# Binder substitutions against an MBL fold metallo-hydrolase

The target was an MBL fold metallo-hydrolase from Gammaproteobacteria.

Target sequence: MKKVDPLEYPISEKPNFGEPLEVSEDIFLLKMSIPYALDHINLWLLRDAGGWTIVDSGYHSEEVVELWKTVLSGFCNNEPIQKIIITHFHPDHVGMAQWLADTTGAPIYMSQIEYLMTNLACQEYSEKQKGQRSKYFTRFGLPAEKISDLKKKVGGYLNSVPEAPVSYQRLEKSGSITINDEAWQLMQFSGHSPGHICLFNMERKVLISGDQILPSISSNVSVLFNESEANPLADFLYSLQQLSKLDKETRVLPSHGYVFIGVQERARILIDGHQKSLEQLRKFCRVSRTGYECVEEMFGDKLSLFNLSLATGEAMAHLNYLVAKNVLSRSDDPVYRYTTN

Starting binder sequence: SFLYYKKKIRNLNAEELKEKGEELLEILKKEKLTKEELEEAVAILVSVVEYYREIDKEEALDLLDEIQDKAEENGIELEEIKDFAYYLKVIFGR

Predicted starting complex, target first:
Amino acid sequence: MKKVDPLEYPISEKPNFGEPLEVSEDIFLLKMSIPYALDHINLWLLRDAGGWTIVDSGYHSEEVVELWKTVLSGFCNNEPIQKIIITHFHPDHVGMAQWLADTTGAPIYMSQIEYLMTNLACQEYSEKQKGQRSKYFTRFGLPAEKISDLKKKVGGYLNSVPEAPVSYQRLEKSGSITINDEAWQLMQFSGHSPGHICLFNMERKVLISGDQILPSISSNVSVLFNESEANPLADFLYSLQQLSKLDKETRVLPSHGYVFIGVQERARILIDGHQKSLEQLRKFCRVSRTGYECVEEMFGDKLSLFNLSLATGEAMAHLNYLVAKNVLSRSDDPVYRYTTN
Amino acid sequence: SFLYYKKKIRNLNAEELKEKGEELLEILKKEKLTKEELEEAVAILVSVVEYYREIDKEEALDLLDEIQDKAEENGIELEEIKDFAYYLKVIFGR
């Protein structure tokens, strides 16, 4: 078995879960578990004036709680936590944020949009919202049985984020934050989540990228029922173009996978990958297709119920992009049908 | 379960993961397999794909197809295969 990979991986060591690994001077990778096929998240411990700064908190679980207790008393030597920075509202990033704040007394830093998204995601859907969600799936052409099954799978966010942050310090979409007397530039992007924060240290050429760019996987880009006309794929592709402008020697600290160098090349690979998916759909829709037929063309017909919801959102993101570009036309009689212009 | 086997191997270093990949290939040579052996096979494959950077995505898809074929031959259904197939096709496909 042989991998062909144009990226450089300056850190070859695979750290044990819960055991910090230095990846740049005074910056440590903390690998924490997630109960999925993707089984880990990389959190970052940064040395700071008077203690430590944490970037992302982990998926909420008993295991992650125990790992944090060990890290705080052991590696961190019970020193103060100065800041808890959260890149975005997804459960593996925000899930432990309030627990860490309660345990350490540290303030939570988030962009306003991600803070609001966390609080929205923690709320039960009203009956009107459930109806709108079902209407969204119906218009996309999902079979009634699948829609019924998806209705039963509401509320999973609270299992992963049992307590949303109760207060926060706002990260602005630009400017900087000081960590260890060094400036870290704030970069806010959308596409993957609506207000994702990256942290860039220009002097050290270090990017804490969260999920905005990953070395081995492509971040999910989804349309949701409450914003069915959104074009998040356009936002995501724009973010990749912006990240590709960073210094070629930039060391990227991603939330999943290995630390890497090659942000321009990785951005090009991801853009090309999405363009291939878009071309696949353009060809497929030469015959009038429902959105569900597009899901099956893109992802196959053997999806779990959880992955069906993700795949539906991602298929809609690609379809909305193509409609916005006038590559496809959409009709809604009575379900959405897509046809190549 | 898949999560059980993933947890058992999650801290293996690169050389240990290579050895597990070789064990996966030996498991797949058997004509009769248990559900537990197939769950372990999927967990090894996922871990190798994530951590052992010398496997390519087409080889991983071929091995996944073989695991699926073995499960069908033995009348065994694996939910983990559905999740991993999506992961490889969408997330690793770019």
């Amino acid at each position: 078995m042989k991998k062909v990979d144009p990226l450089e991986y300056p850190i070859s060591e695979k750290p044990n879960f819960g055991e910090p690994l230095e990846v740049s001077e005074d910056i440590f990778l903390l690998k924490m578990s997630i109960p999925y096929a993707l089984d880990h998240i990389n959190l970052w411990l940064l040395r700071d004036a008077g203690g430590w700064t944490i970037v992302d908190s982990g998926y909420h679980s008993e295991e992650v709680v125990e790992l944090w207790k060990t890290v705080l008393s052991g590696f961190c030597n019970n020193e103060p936590i100065q800041k808890i920075i959260i890149t975005h509202f997804h459960p593996d990033h925000v899930g432990m944020a309030q627990w860490l704040a309660d345990t350490t007394g540290a303030p939570i830093y988030m962009s306003q949009i991600e803070y609001l998204m966390t609080n929205l995601a923690c709320q039960e859907y009203s009956e009107k919202q459930k109806g709108q969600r079902s209407k969204y799936f119906t218009r996309f052409g999902l079979p009634a049985e699948k829609i019924s099954d998806l209705k039963k799978k509401v509320g999973g966010y609270l299992n992963s984020v049992p307590e949303a942050p109760v207060s926060y310090q706002r990260l602005e979409k630009s400017g900087s934050i000081t960590i260890n007397d060094e400036a870290w530039q704030l970069m806010q992007f959308s596409g993957h989540s609506p207000g994702h924060i990256c942290l860039f240290n220009m002097e050290r050429k270090v990017l804490i990228s969260g999920d905005q760019i990953l070395p081995s996987i492509s971040s999910n880009v989804s349309v949701l029922f409450n914003e069915s006309e959104a074009n998040p794929l356009a936002d995501f592709l724009y973010s990749l173009q912006q990240l590709s402008k960073l210094d070629k020697e930039t060391r990227v600290l991603p939330s999943h996978g290995y630390v890497f160098i090659g942000v321009q090349e990785r951005a090009r690979i991801l853009i090309d990958g999405h363009q291939k998916s878009l071309e696949q759909l353009r060809k497929f829709c030469r015959v009038s297709r429902t959105g569900y037929e597009c899901v099956e063309e893109m992802f196959g017909d053997k999806l779990s119920l959880f992955n069906l919801s993700l795949a539906t959102g991602e298929a809609m993101a690609h379809l909305n992009y193509l409609v916005a570009k006038n590559v496809l036309s959409r009709s809604d009689d009575p379900v959405y049908r897509y046809t190549t212009n | 379960s898949f999560l059980y086997y993933k947890k058992k191997i999650r801290n293996l270093n690169a050389e240990e993961l290579k050895e597990k990949g070789e064990e996966l290939l030996e498991i797949l040579k058997k004509e009769k397999l248990t559900k537990e052996e197939l769950e372990e096979a999927v967990a090894i494959l996922v871990s190798v794909v994530e951590y052992y950077r010398e496997i390519d995505k087409e080889e991983a898809l071929d091995l996944l197809d073989e695991i699926q074929d073995k499960a069908e031959e033995n009348g065994i259904e694996l939910e983990e295969i559905k999740d991993f197939a999506y992961y490889l096709k969408v997330i690793f496909g770019r």

All structures and binding outcomes described here were predicted by computation, and none was measured.

## Y to E at position 51, Y to L at position 86

Binder Y51 had hydrogen-bonded to target D39 and H40, while binder Y86 lay against target F299, L303, N307 and A311. The predicted outcome, compared with the starting parent sequence, was a large loss. No reliable complex emerged. A carboxylate near target D39 and the loss of either ring were all plausible causes.

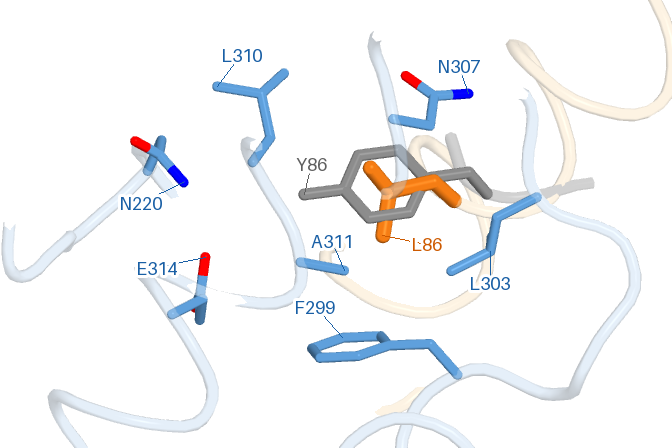
Y to L at position 86 is shown with the old side chain gray, the new one orange, and target residues including F299, L303 and N307 blue. In every panel, a dashed line is a polar contact in that particular model; a bond that most other predictions lack is treated as absent in the text.

## K to R at position 6, L to E at position 17

Binder K6 had formed a salt bridge with target D39, and binder L17 rested against target K14. The computed binding call was a large loss. The mutant could not be placed with confidence, leaving the responsible substitution unclear.

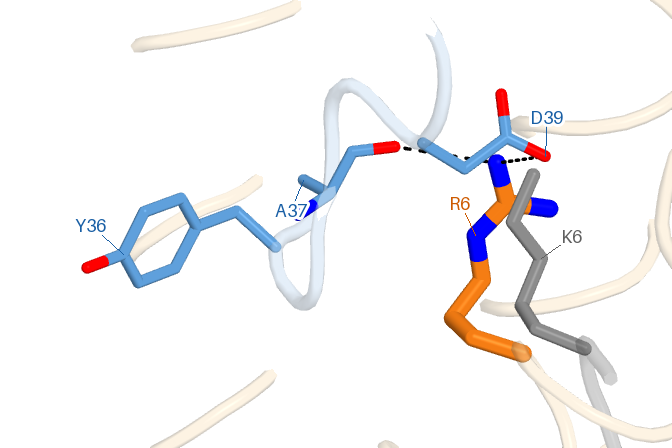
K to R at position 6 is shown with target Y36, A37 and D39.

## K to R at position 6, Y to F at position 86

Binder K6 had paired with target D39, and binder Y86 lay on the patch around target F299. The change seemed to help predicted binding, and this mutant became the parent sequence.

Binder R6 kept the salt bridge and added a hydrogen bond to the backbone of target A37, as arginine's branched tip allows. Binder F86 additionally reached target L310. Either could have helped, and arginine's acceptance here implicated binder E17 in the previous loss.

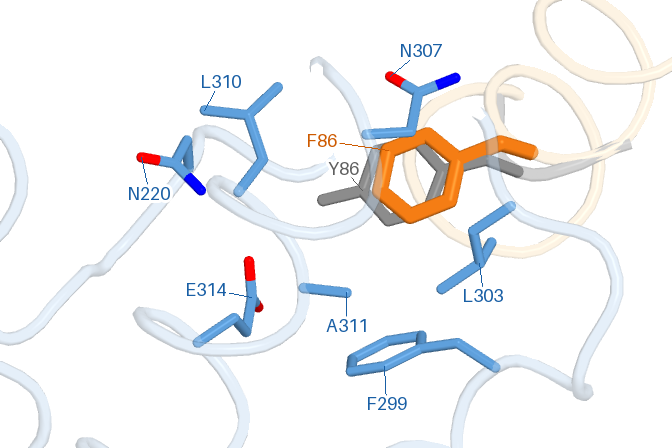
Y to F at position 86 is shown with target F299, L303 and L310.

## A to V at position 14, F to Y at position 86

Binder A14 had made no lasting contact, while binder F86 covered the patch around target F299. Here the substitutions raised predicted binding, and both were carried forward.

Binder V14 grazed target S12, K14 and Y258, binder Y86 gave up target L310, and binder R6 gained a hydrogen bond to the backbone of target Y36. Valine may have improved the fit at the edge, but its effect was not isolated.

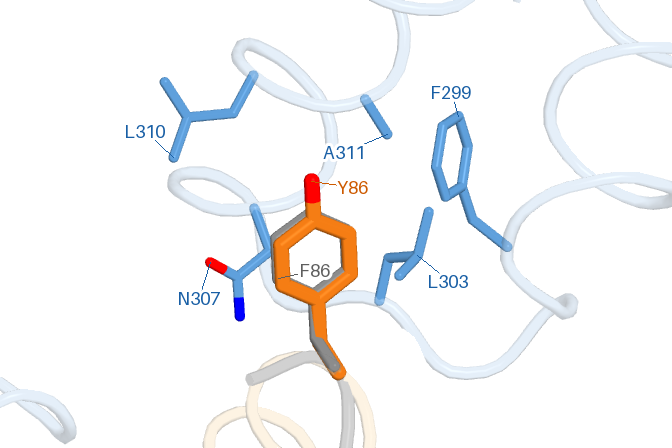
F to Y at position 86 is shown with target F299, N307 and L310.

## V to A at position 46, Y to K at position 51

Binder V46 had brushed target A37, while binder Y51 contacted target K14, K31, D39 and H40. This mutant was predicted to bind far worse than the parent sequence. No dependable pose was found. Lysine probably sat poorly between the target lysines and could not replace the ring, though alanine may have contributed.

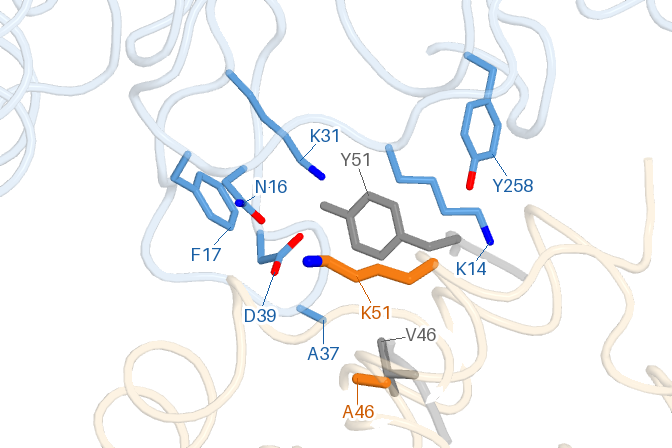
Y to K at position 51 and V to A at position 46 are shown with target K14, K31, A37 and D39.

## E to R at position 50, F to I at position 84

Binder E50 had leaned on target H40, and binder F84 on target A37. In short, much worse binding was expected. The complex was too uncertain to read. Arginine may have crowded the target loop, or isoleucine may have packed less well than the ring.

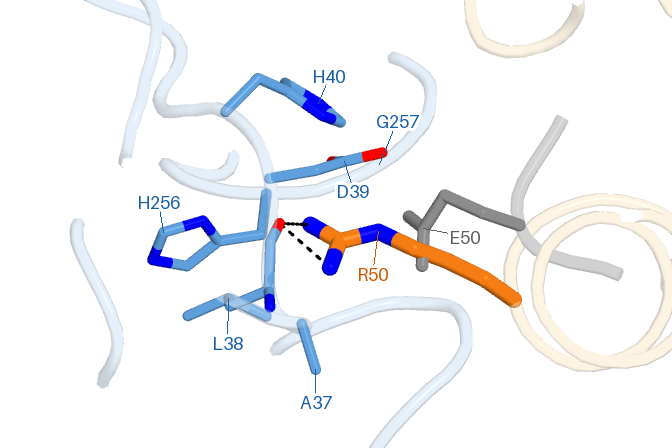
E to R at position 50 is shown with target L38, D39 and H40.

## R to L at position 6, Y to L at position 86

Binder R6 had engaged target D39 and the Y36 backbone, and binder Y86 the patch around target F299. The predicted outcome against the parent sequence was a large loss. No convincing arrangement formed. Leucine offers neither arginine's polar bonds nor tyrosine's broad face, so either substitution could have been costly.

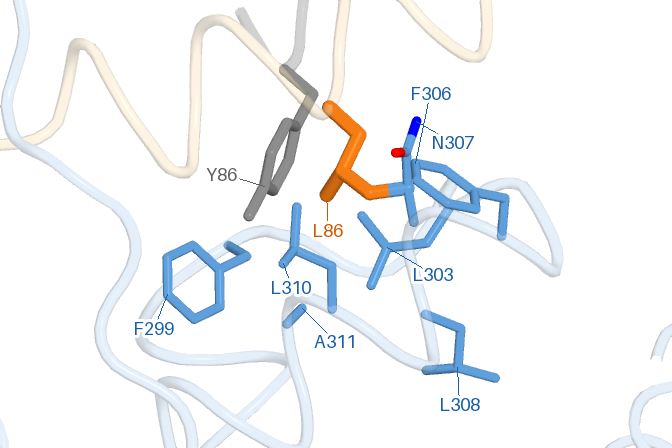
Y to L at position 86 is shown with target F299, L303 and A311.

## R to S at position 53, E to Y at position 54

Binder R53 had lain against target Y9 and Y258, while binder E54 skimmed target K2. The computed call was a large loss. Binder S53 hydrogen-bonded to target Y9 but no longer reached Y258, and binder Y54 only grazed target K3 and D5. Serine was perhaps too short to replace arginine against the rings.

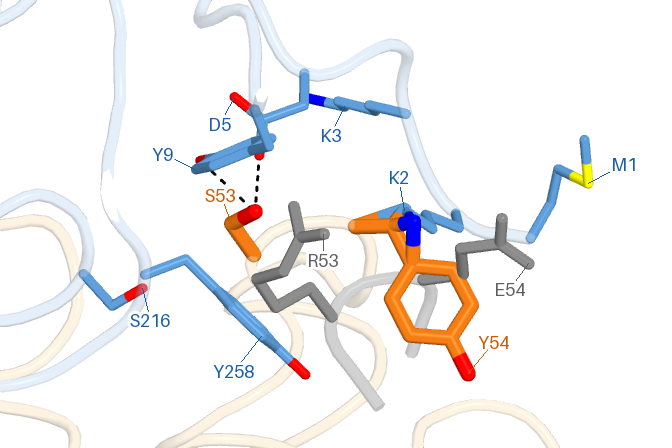
R to S at position 53 and E to Y at position 54 are shown with target K3, Y9 and Y258.

## E to D at position 54, Y to S at position 86

Binder E54 had lightly touched target K2, and binder Y86 spanned target F299, L303, N307 and A311. The change seemed to hurt predicted binding.

Binder D54 made no lasting contact. Binder S86 hydrogen-bonded to the backbone of target S304 but lost F299 and A311, and binder D83 lost its hydrogen bonds to target S304 and N307. A small polar residue probably suited this largely hydrophobic patch poorly.

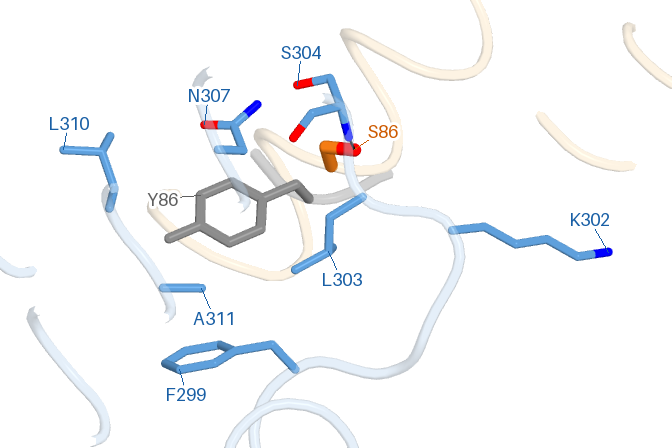
Y to S at position 86 is shown with target F299, S304 and N307.

## R to M at position 53, E to F at position 59

Binder R53 had contacted target Y9 and Y258, while binder E59 had no steady partner. Here the substitutions sharply lowered predicted binding. Binder M53 still met those tyrosines and binder F59 reached target M1, but binder Y51 lost packing against target K31 and D39. Arginine's charge, which can attract aromatic rings, may have mattered beyond its length.

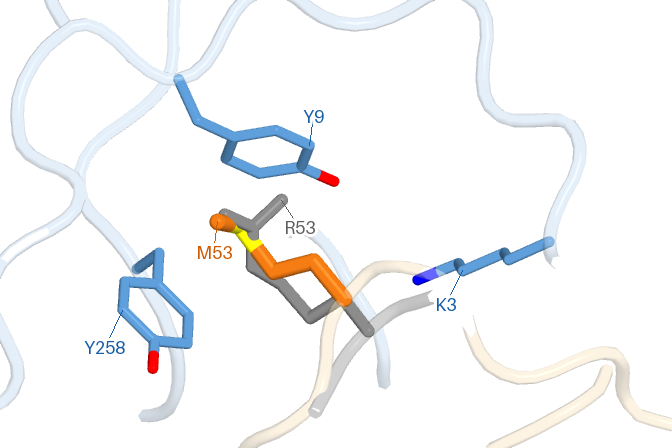
R to M at position 53 is shown with target K3, Y9 and Y258.

## E to N at position 54, R to Q at position 94

Binder E54 had brushed target K2, while binder R94 touched target S218 and made a backbone hydrogen bond with target R266. The mutant was predicted to bind far worse. Both substitutions removed a charge, but without a trustworthy pose the cause remained open.

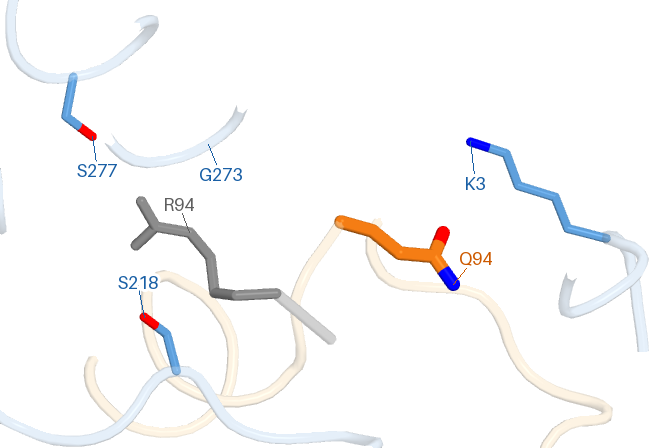
R to Q at position 94, overlaid on the parent pose, is shown with target S218, G273 and S277.

## D to Y at position 56, F to Q at position 92

Binder D56 had grazed target M1, and binder F92 rested on target S216. In brief, much weaker binding was expected. The binder found no clear placement. Losing the phenylalanine's packing was one possible cause, and added bulk in the loop at position 56 another.

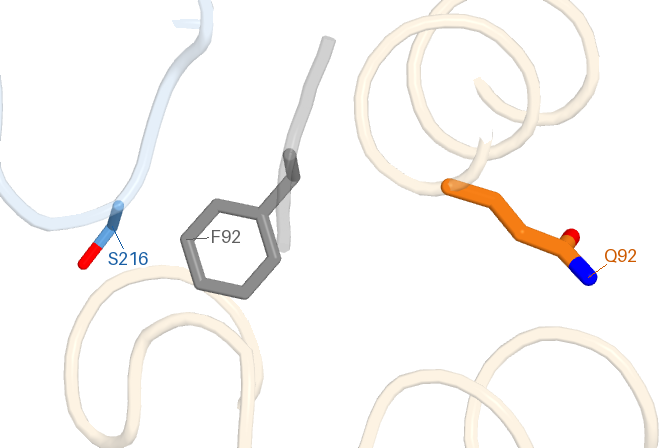
F to Q at position 92, overlaid on the parent pose, is shown with target S216.

## I to D at position 55, I to V at position 91

Binder I55 had lacked steady target contact, while binder I91 touched target I217 and shared a backbone hydrogen bond with target S218. The predicted outcome relative to the parent sequence was a large loss. There was no reliable complex to explain it, though aspartate may have disturbed the binder's own packing.

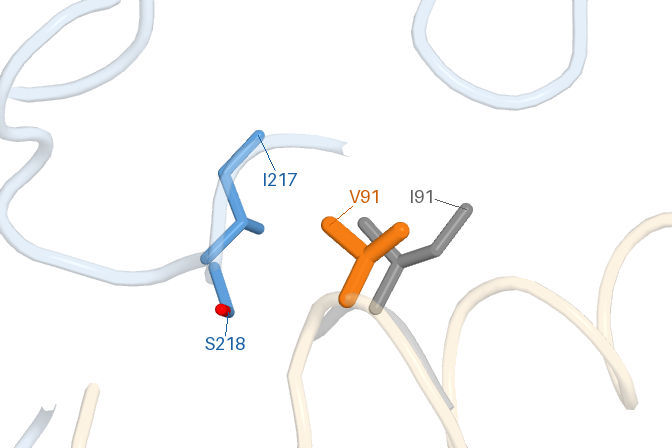
I to V at position 91 is shown with target I217 and S218.

## D to E at position 56, I to A at position 91

Binder D56 had skimmed target M1, and binder I91 engaged target I217 and S218. The computed call was essentially no change, so the parent sequence stayed. Binder E56 reached target K2, and binder A91 kept isoleucine's contacts. Bulk at position 91 appeared dispensable, pointing to binder D55 as the likelier cause of the previous loss.

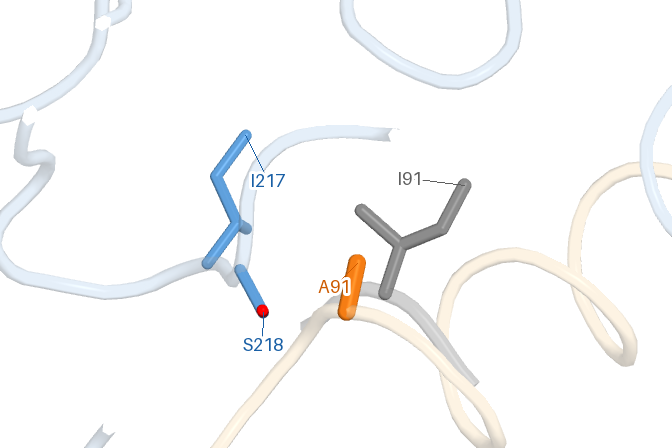
I to A at position 91 is shown with target I217 and S218.

## D to L at position 56, F to D at position 84

Binder D56 had just reached target M1, while binder F84 sat against target A37. The change seemed to hurt predicted binding badly. No credible pose resulted. As with the earlier isoleucine mutant, losing the ring at position 84 may have mattered, but neither mutant isolated it.

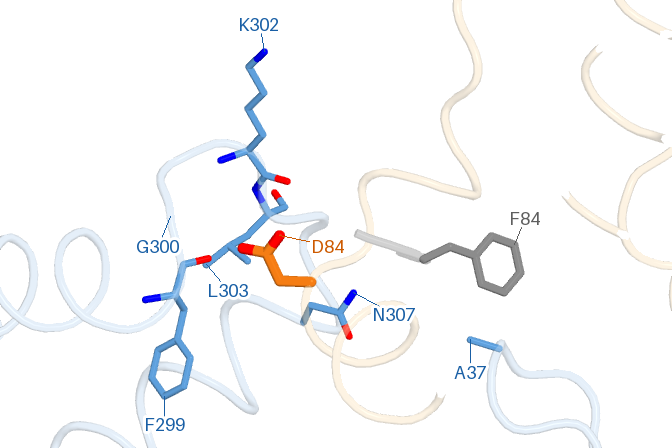
F to D at position 84, overlaid on the parent pose, is shown with target A37, F299 and L303.

## R to L at position 53, D to Q at position 56

Binder R53 had rested on target Y9 and Y258, and binder D56 brushed target M1. Here the substitutions greatly lowered predicted binding. Binder L53 kept the tyrosine contacts and binder Q56 met target K2, but binder R6 lost its bond to target Y36, and packing on target D39 and S216 thinned. Hydrophobic contact alone again seemed insufficient at position 53.

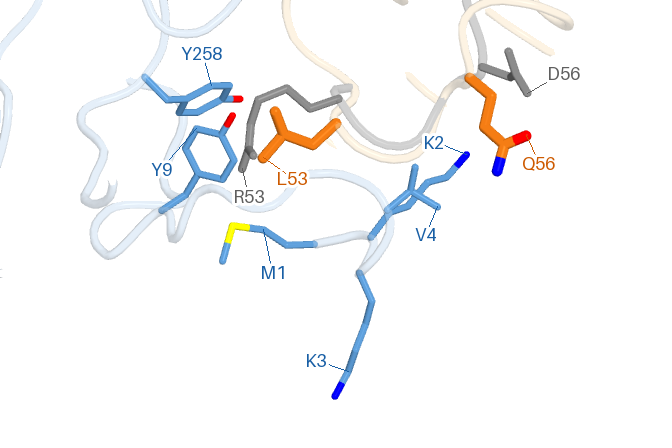
R to L at position 53 and D to Q at position 56 are shown with target K2, Y9 and Y258.

## V to S at position 46, I to A at position 91

Binder V46 had grazed target A37, and binder I91 contacted target I217 and S218. This mutant was predicted to bind better and became the parent sequence.

Binder S46 still only brushed target A37, while binder A91 kept its backbone bond to target S218 but left I217. Binder R6 gained a hydrogen bond to the backbone of target I34, and binder Y86 reached target L310. Smaller side chains may have let the binder settle closer. Alanine had brought no gain alongside binder E56, suggesting a role for serine or the combination.

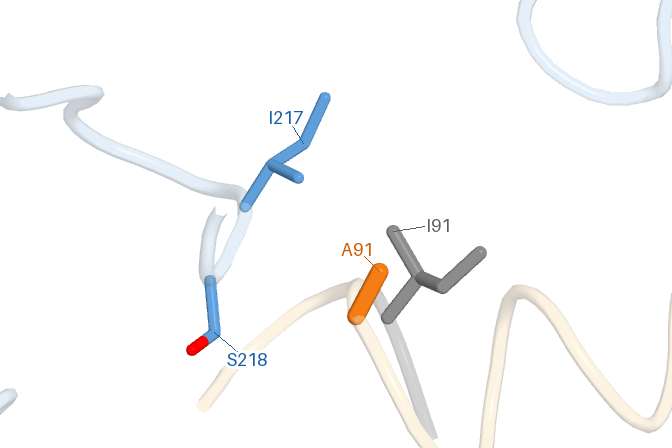
I to A at position 91 is shown with target I217 and S218.

## The resulting design and the target's preferences

That last mutant was the best overall, with predicted binding far better than the start. It carried K to R at position 6, A to V at position 14, V to S at position 46 and I to A at position 91.

Final binder sequence: SFLYYRKKIRNLNVEELKEKGEELLEILKKEKLTKEELEEAVAILSSVVEYYREIDKEEALDLLDEIQDKAEENGIELEEIKDFAYYLKVAFGR

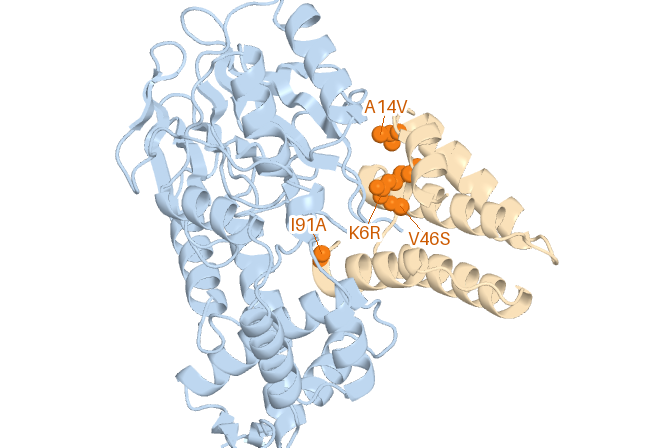
The final complex is shown with the target pale blue, the binder pale orange, and side chains differing from the start as orange spheres.

Because substitutions came in pairs, preferences at single positions remained inferences. The predictions favored binder R6 beside target D39 and the backbone of I34, Y36 and A37, and binder Y51 hydrogen-bonding to target D39 and H40. They also favored the long, positive binder R53 against target Y9 and Y258, and an aromatic ring at binder position 86 on the patch around target F299 and L303. Small residues sufficed at binder positions 46 and 91, the latter holding target S218 through its backbone.

The predictions disfavored binders with a charge at position 51, a neutral residue at 53, leucine at 6, or no ring at 84 or 86. On thinner evidence, they favored leaving binder L17, E50, I55, F92 and R94 in place.